This site on bacterial lactoylglutathione lyase asks a binder to handle several kinds of chemistry at once. A tryptophan and a phenylalanine lie in surface loops among acidic side chains and exposed backbone groups, so a partner must cover nonpolar rings while satisfying the polar atoms around them. All structures and binding outcomes described here are computed, not measured.

Target sequence: MRIEHAAIWVKDLERMKEFYETYFGAKANDLYHNEKKDFKSYFLTFDSGCRLELMKKGGIDEAPSQNMTGWAHLAFSTGSKERVNELTETFKNDGFQVVSGPRVTGDGYYESVIEDWEGNLIEITV

Starting minibinder, 66 residues: SILEVLDRMESKVPAAGRRLVEAAKKAKSRAEIVALAREFYARLKNSSIKYFKPELAELKRLLEEQ

Predicted starting complex, target first:
């Protein structure tokens, strides 16, 4: 058993696709558009691991909330502490919120947490 | 005005910047508006994102006049 993909609702589908392409090296498939359901999606692939599905439909207006049950974040492995630091600084300079770190967690992982365009939490780890 | 520039930028920035714009719109004093606008500018001044660059330059000029 493996995770084949995770999915997120987004408000701005094209900007969120570009975000993952720019900062995480994602490659997108062709846009899926179901006009009757007002639904659009992309599947993003990375060098390894599961795929990410970006989904948009009418009526998705609420921002994500912290400290509630449900999916907390996605985590991306960069391969090194240096890459964690570099990517985190790039996000900070580009105006994205660095929520925590880079730091060693209480359980010994080196990571930072950032907030993307739409307030989703992304963990950046080794 | 500072608020007018922030309003034009609101849709062009990450969520954290949008929260600063919303706070500035609800602010009760000019000093608070200016403080929030300075924080907004500081967050974005080194950004490689190009398409809000003219607005950012306008905001810098307005903040220097304070």
């Amino acid at each position: 058993m493996r995770i084949e993909h995770a999915a997120i609702w987004v408000k701005d589908l094209e900007r969120m696709k570009e975000f993952y392409e720019t900062y995480f090296g994602a490659k997108a498939n062709d846009l899926y558009h179901n006009e009757k359901k007002d639904f659009k999606s992309y599947f993003l692939t990375f060098d390894s691991g599961c795929r990410l599905e970006l989904m948009k439909k009418g009526g998705i207006d609420e921002a994500p909330s912290q400290n509630m049950t449900g999916w907390a974040h996605l985590a991306f492995s960069t391969g090194s502490k240096e890459r964690v630091n570099e990517l985190t600084e790039t996000f900070k300079n580009d105006g994205f919120q660095v929520v925590s770190g880079p730091r060693v967690t209480g359980d010994g992982y080196y990571e930072s947490v950032i907030e993307d365009w739409e307030g989703n939490l992304i963990e950046i780890t080794v | 005005s500072i608020l007018e520039v922030l309003d034009r930028m609101e849709s062009k920035v990450p969520a954290a910047g949008r929260r600063l714009v919303e706070a500035a719109k609800k602010a009760k004093s000019r000093a608070e508006i200016v403080a929030l606008a300075r924080e907004f500018y500081a967050r974005l001044k080194n950004s490689s994102i190009k398409y809000f660059k003219p607005e950012l330059a306008e905001l810098k000029r307005l903040l220097e006049e304070q």

In the starting model, binder P14 rests against target G95, F96 and W117. The binder's second helix hydrogen bonds to the backbone of target W117 and forms a salt bridge with E115, while its third helix and the following loop meet target N93 through Q97. Each mutant is made from, and compared with, the best design so far, called the parent. All swaps are in the binder.

## Mutant 1: position 15

The swap is A to S at position 15, in the second helix, where alanine shares a backbone hydrogen bond with target W117 and lies against E118. Predicted binding is essentially unchanged, and the parent stays. The serine only grazes the target, but binder A16 and G17 gain backbone hydrogen bonds to target G95, which may offset the loss.

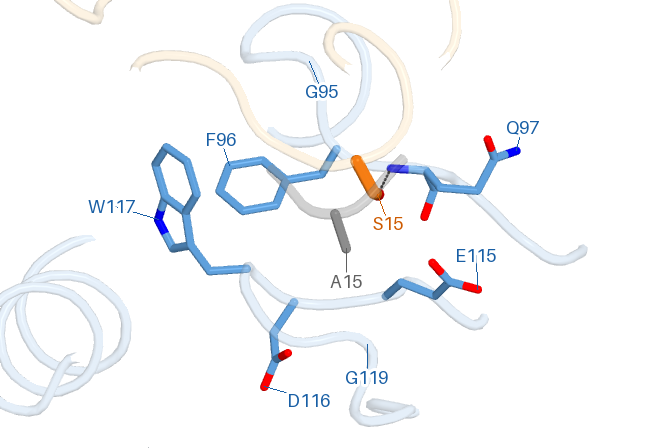
A to S at position 15 near target G95, Q97, E115 and W117, with the old side chain gray, the new one orange and target residues blue. Each close-up shows one of several predicted models, with close polar atoms joined by dashes; the description keeps to bonds found in a majority of the models.

## Mutant 2: position 21

V to A at position 21 shortens a second-helix residue that has no lasting contact with the target. The swap is predicted to improve binding greatly, and this mutant becomes the parent. The alanine is also out of contact, but binder R43 gains a hydrogen bond to the backbone of target F96, and binder Y51 settles against target R15. That target arginine loses its bond to binder S11 and its closeness to the like-charged binder R18. The smaller side chain may let the binder seat itself differently.

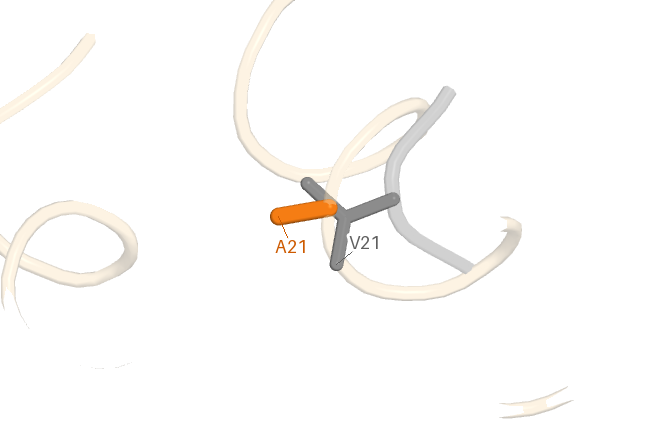
V to A at position 21, with no target residue near enough to draw.

## Mutant 3: position 22

E to R at position 22 reverses a charge in the second helix, at a residue that does not engage the target. It is predicted to impair binding severely and is dropped. The arginine finds no partner on the target, while binder R43 loses its bonds to the backbone of target G95 and F96, and binder Y51 its hydrogen bond to target R15. The effect appears indirect, perhaps through repulsion among the binder's own arginines.

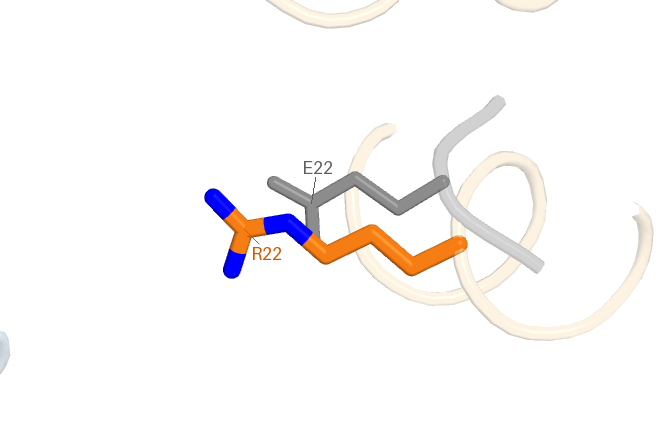
E to R at position 22, with no target residue in drawing range.

## Mutant 4: position 43

R to L at position 43 replaces a third-helix arginine that lies against target G95 and hydrogen bonds to Q97 and to the backbone of G95 and F96. The change is predicted to impair binding, so the arginine stays. Leucine still touches target G95, but its side chain cannot donate hydrogen bonds, which probably accounts for the cost.

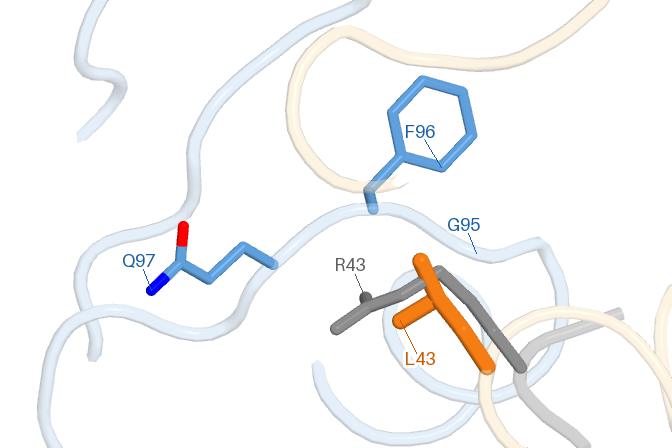
R to L at position 43, beside target G95, F96 and Q97.

## Mutant 5: positions 5 and 44

This mutant combines V to A at position 5, a first-helix residue outside the interface, with L to F at position 44, a third-helix residue that only brushes target D94 and G95. Together the swaps are predicted to improve binding, and both are carried forward. Binder F44 rests on target G95 and binder I49 reaches target F96, although some contacts disappear, including the bond from binder R43 to target Q97. A flat ring may suit the exposed backbone of a glycine, but this mutant cannot separate the two swaps.

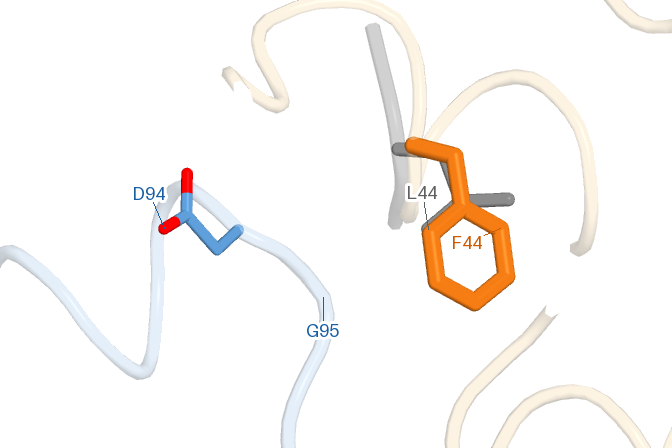
L to F at position 44, beside target D94 and G95.

## Mutant 6: position 14

P to G at position 14 removes the loop proline that sits against target F96 and W117. This is predicted to impair binding severely, and the parent is retained. The mutant cannot be placed reliably on the target. Glycine offers the aromatic rings no side chain and makes the loop more flexible, and either effect could contribute.

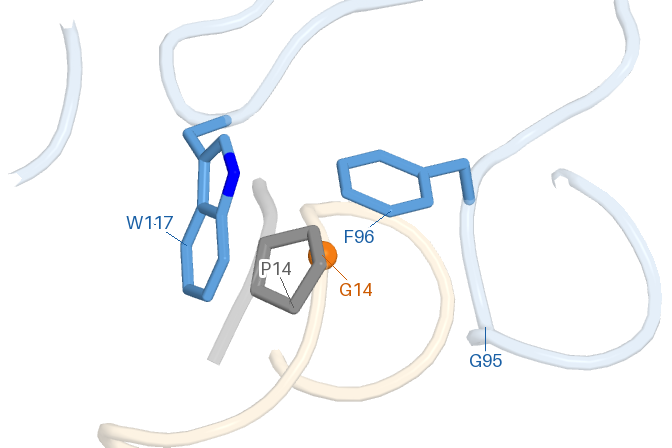
P to G at position 14, with target G95, F96 and W117.

## Mutant 7: position 37

A to G at position 37 alters a third-helix residue with no persistent target contact. Predicted binding stays about the same, and the swap is not adopted. The glycine is likewise off the interface, and its usual tendency to loosen a helix has no evident effect here.

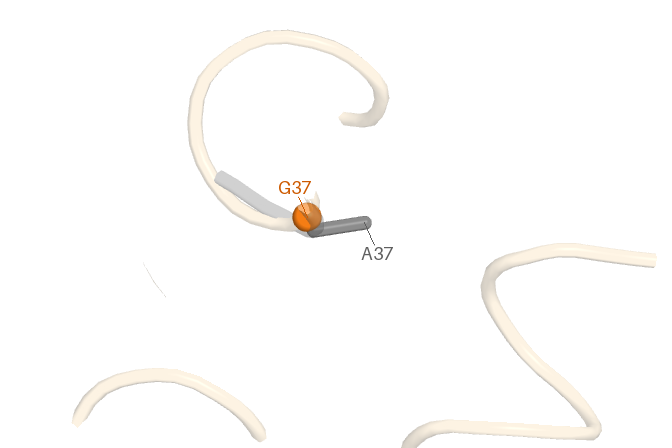
A to G at position 37, with no target residue close enough to show.

## Mutant 8: position 50

K to P at position 50 falls in the loop after the third helix, where the lysine has no stable partner on the target. The swap is predicted to improve binding and joins the parent. Proline adds no target contact, and binder S48 loses its side-chain bond to target D94, so contacts do not explain the gain. One possibility is that proline stiffens the backbone between binder I49 and Y51, both of which touch the target.

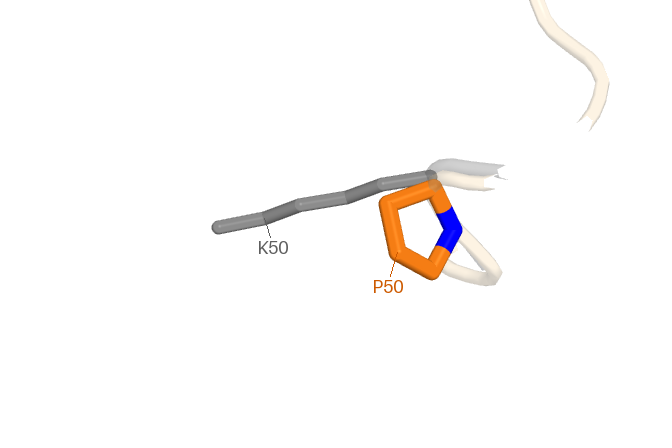
K to P at position 50, with no target residue near enough to draw.

## Mutant 9: position 15

A to F at position 15 enlarges the alanine that lies against target E118 and pairs its backbone with that of W117. The larger residue is predicted to impair binding sharply and is discarded. Phenylalanine keeps both contacts and also reaches target A63 and G119, so lost contacts are not the explanation. Its bulk may be hard to accommodate where the two backbones approach so closely.

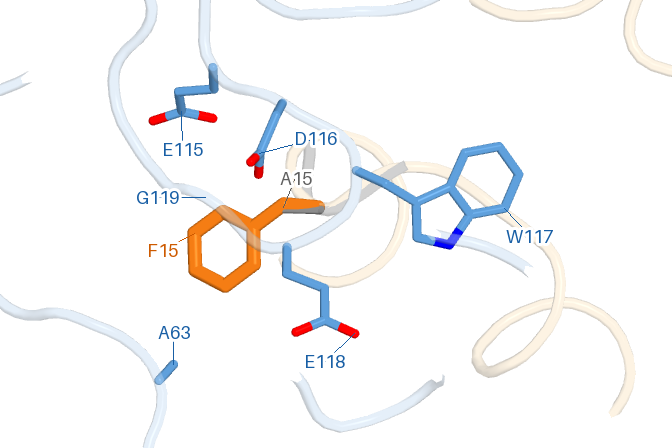
A to F at position 15, with target A63, W117, E118 and G119.

## Mutant 10: position 48

S to T at position 48 adds a methyl group to a loop residue whose backbone hydrogen bonds to target D94. There is no appreciable change in predicted binding, and the parent stands. Threonine keeps that bond and adds one from its side chain to the same aspartate. The extra bond may do little more than replace bonds to water.

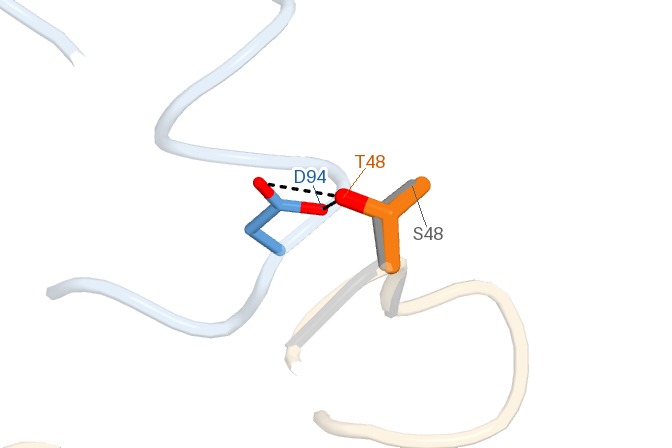
S to T at position 48, beside target D94.

## Mutant 11: position 51

Y to S at position 51 replaces a loop tyrosine that leans on target R15 and W117 and hydrogen bonds to E18. The swap is predicted to impair binding greatly and is not kept. Serine loses all of these contacts, and binder I49 comes away from target F96 and W117. The short side chain probably cannot span the gap, leaving the loop less well anchored.

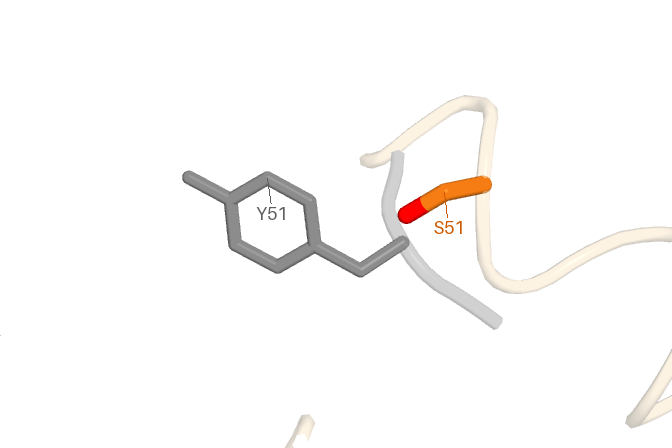
Y to S at position 51, with the old binder laid onto the new pose and no target residue close enough to draw.

## Mutant 12: position 47

S to R at position 47 changes a loop serine that nestles against target D94 and hydrogen bonds to its backbone. Arginine is predicted to impair binding severely, so serine stays. The new residue still touches target D94, but the hydrogen bond is gone. Binder S48 and I49 also lose their hold on that aspartate, and I49 leaves target F96. An opposite charge apparently cannot replace a short, well-placed hydrogen bond.

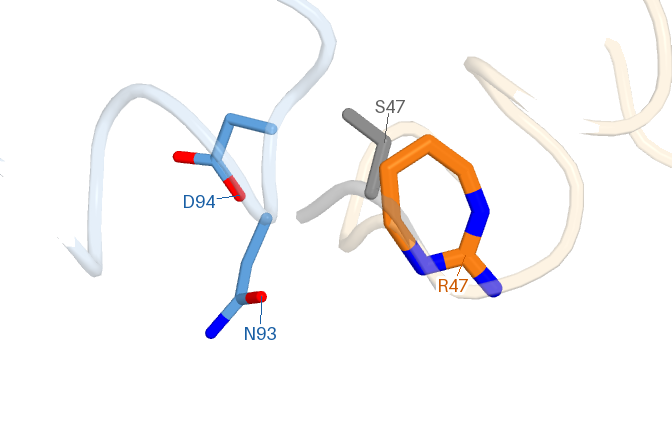
S to R at position 47, beside target N93 and D94.

## Mutant 13: positions 5 and 8

A to V at position 5 and R to K at position 8 both alter first-helix residues that do not engage the target. The pair leaves predicted binding about level and is not carried forward. Neither new residue joins the interface. Restoring valine at no evident cost hints that binder F44 mattered more in mutant 5, although the accompanying lysine prevents a clean test.

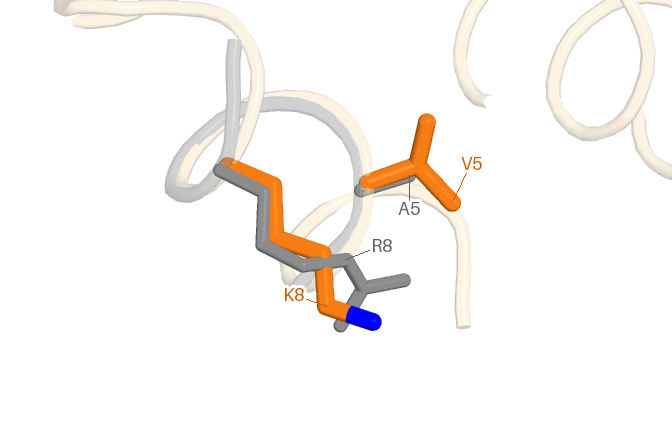
A to V at position 5 and R to K at position 8, with no target residue in drawing range.

## Mutant 14: position 14

P to L at position 14 puts a branched hydrocarbon in place of the proline that contacts target F96 and W117. It is predicted to impair binding greatly and is set aside. No dependable bound arrangement emerges. Since both leucine and glycine fare badly, the site probably depends on proline's compact ring and constrained backbone, beyond nonpolar character alone.

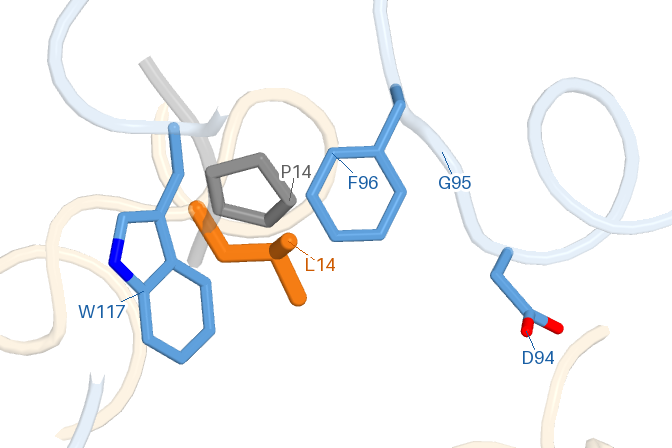
P to L at position 14, with target D94, G95, F96 and W117.

## Mutant 15: positions 12 and 15

K to I at position 12 changes a loop lysine that only skims target W117, and A to K at position 15 replaces the alanine that meets target W117 and E118. The combination is predicted to impair binding severely, and neither swap is kept. The modelled complex is too uncertain to assign contacts. Crowding at position 15 would agree with the phenylalanine result, but the isoleucine may also contribute.

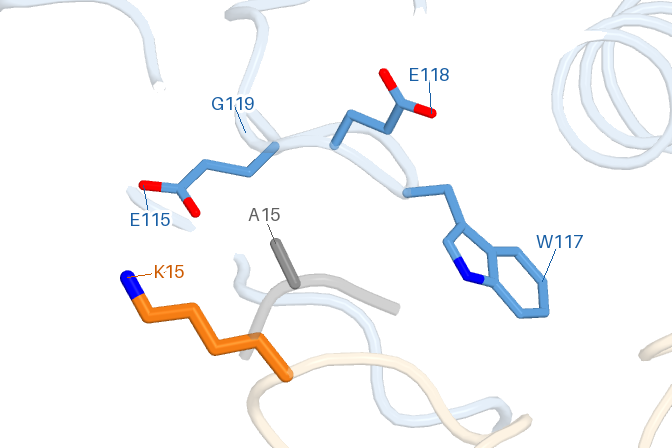
A to K at position 15, with target E115, W117, E118 and G119.

## Mutant 16: position 47

S to G at position 47 removes the side chain that touches target D94 and bonds to its backbone. The removal is predicted to impair binding sharply, and the parent remains. Glycine forms a backbone hydrogen bond with target N93 instead, and binder F44 and S48 gain contacts with target D94, but binder I49 leaves target F96 and W117. As with arginine, losing the serine hydroxyl seems to shift the loop.

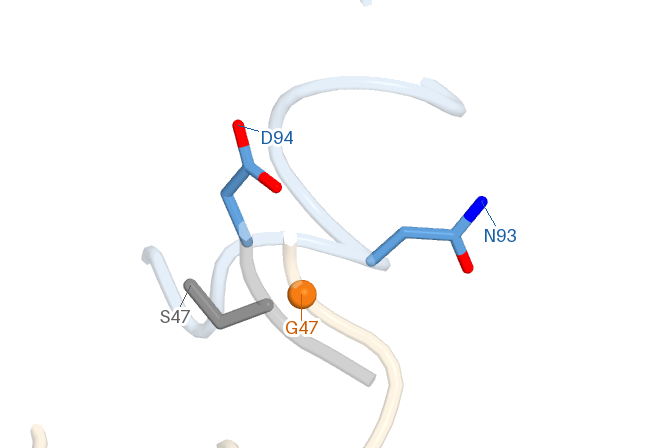
S to G at position 47, beside target N93 and D94.

## Mutant 17: position 19

R to Y at position 19 replaces the second-helix arginine that forms a salt bridge with target E115. Tyrosine is predicted to impair binding greatly and is not adopted. The binder's placement becomes uncertain, plausibly because a neutral, rigid ring cannot reproduce the charge pairing.

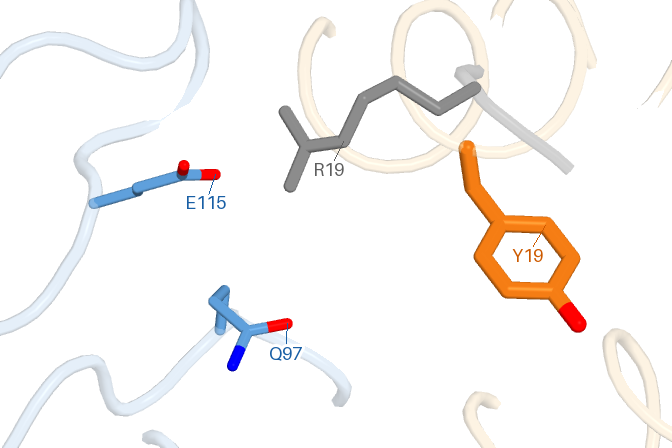
R to Y at position 19, with the mutant laid onto the parent's pose near target Q97 and E115.

## Mutant 18: position 51

Y to F at position 51 removes only the hydroxyl from the tyrosine that bonds to target E18 and rests on R15 and W117. The swap is predicted to impair binding, though less than serine does here, and tyrosine stays. Phenylalanine preserves the ring contacts and loses the hydrogen bond. Taken together, the two mutants suggest that both the ring and its hydroxyl contribute.

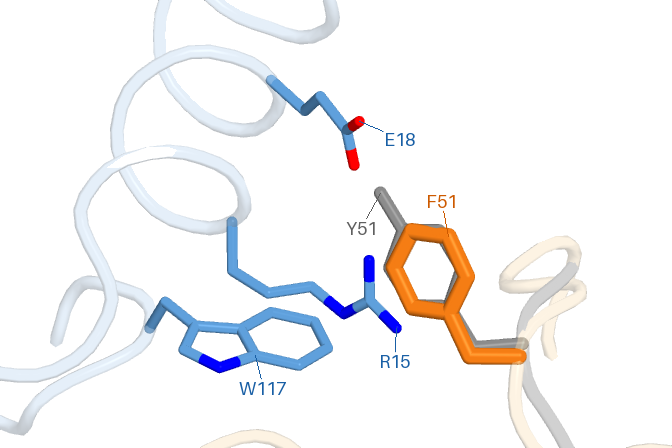
Y to F at position 51, with target R15, E18 and W117.

## Mutant 19: position 47

S to L at position 47 puts a nonpolar side chain where serine bonds to the backbone of target D94. This is predicted to impair binding severely and is dropped. Like arginine, leucine touches the aspartate without that bond, binder S48 and I49 lose contact with it, and I49 leaves target F96. Every replacement tried here lacks the hydroxyl, supporting the inference that it positions the loop.

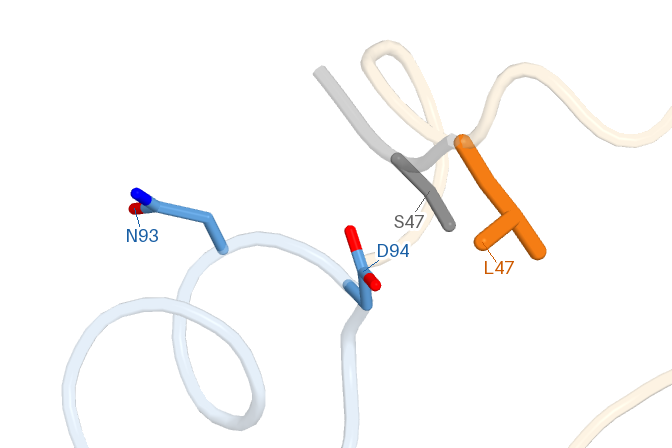
S to L at position 47, beside target N93 and D94.

## The resulting design and the site's preferences

The best design overall is mutant 8: SILEALDRMESKVPAAGRRLAEAAKKAKSRAEIVALAREFYARFKNSSIPYFKPELAELKRLLEEQ

It carries V to A at positions 5 and 21, L to F at position 44 and K to P at position 50. Together these swaps are predicted to improve binding greatly over the start, and the interface is modelled with confidence.

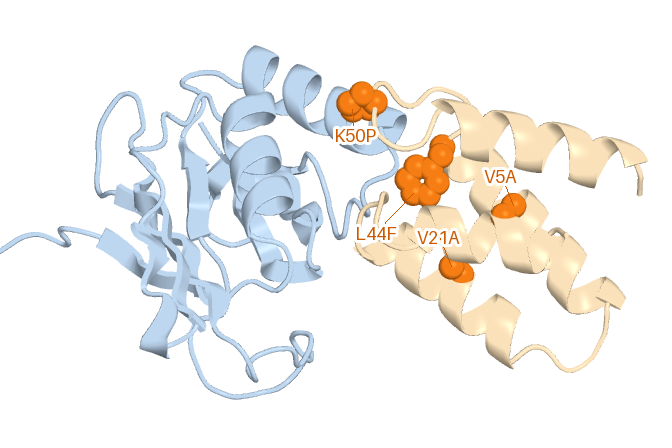
The whole final complex, with the target pale blue, the binder pale orange and side chains that differ from the start as orange spheres.

The predictions favor a binder that covers target F96 and W117 with proline at position 14 and a nonpolar side chain, here isoleucine, at 49, although the latter is never varied. Around this patch they favor specific polar partners: arginine at 19 for target E115, arginine at 43 for the backbone at target G95, serine at 47 for the backbone of target D94, and tyrosine at 51 for target R15, E18 and W117. Position 15 is best kept small. Alanine at 21 and proline at 50 appear to help indirectly, and phenylalanine at 44, over target G95, is favored in combination with alanine at 5.

The predictions argue against replacing the proline at 14, adding bulk at 15, reversing the charge at 22, or removing the polar groups at 19, 43, 47 and 51. On this surface, they favor preserving the fit of the binder's loops and its well-placed hydrogen bonds over simply adding contacts.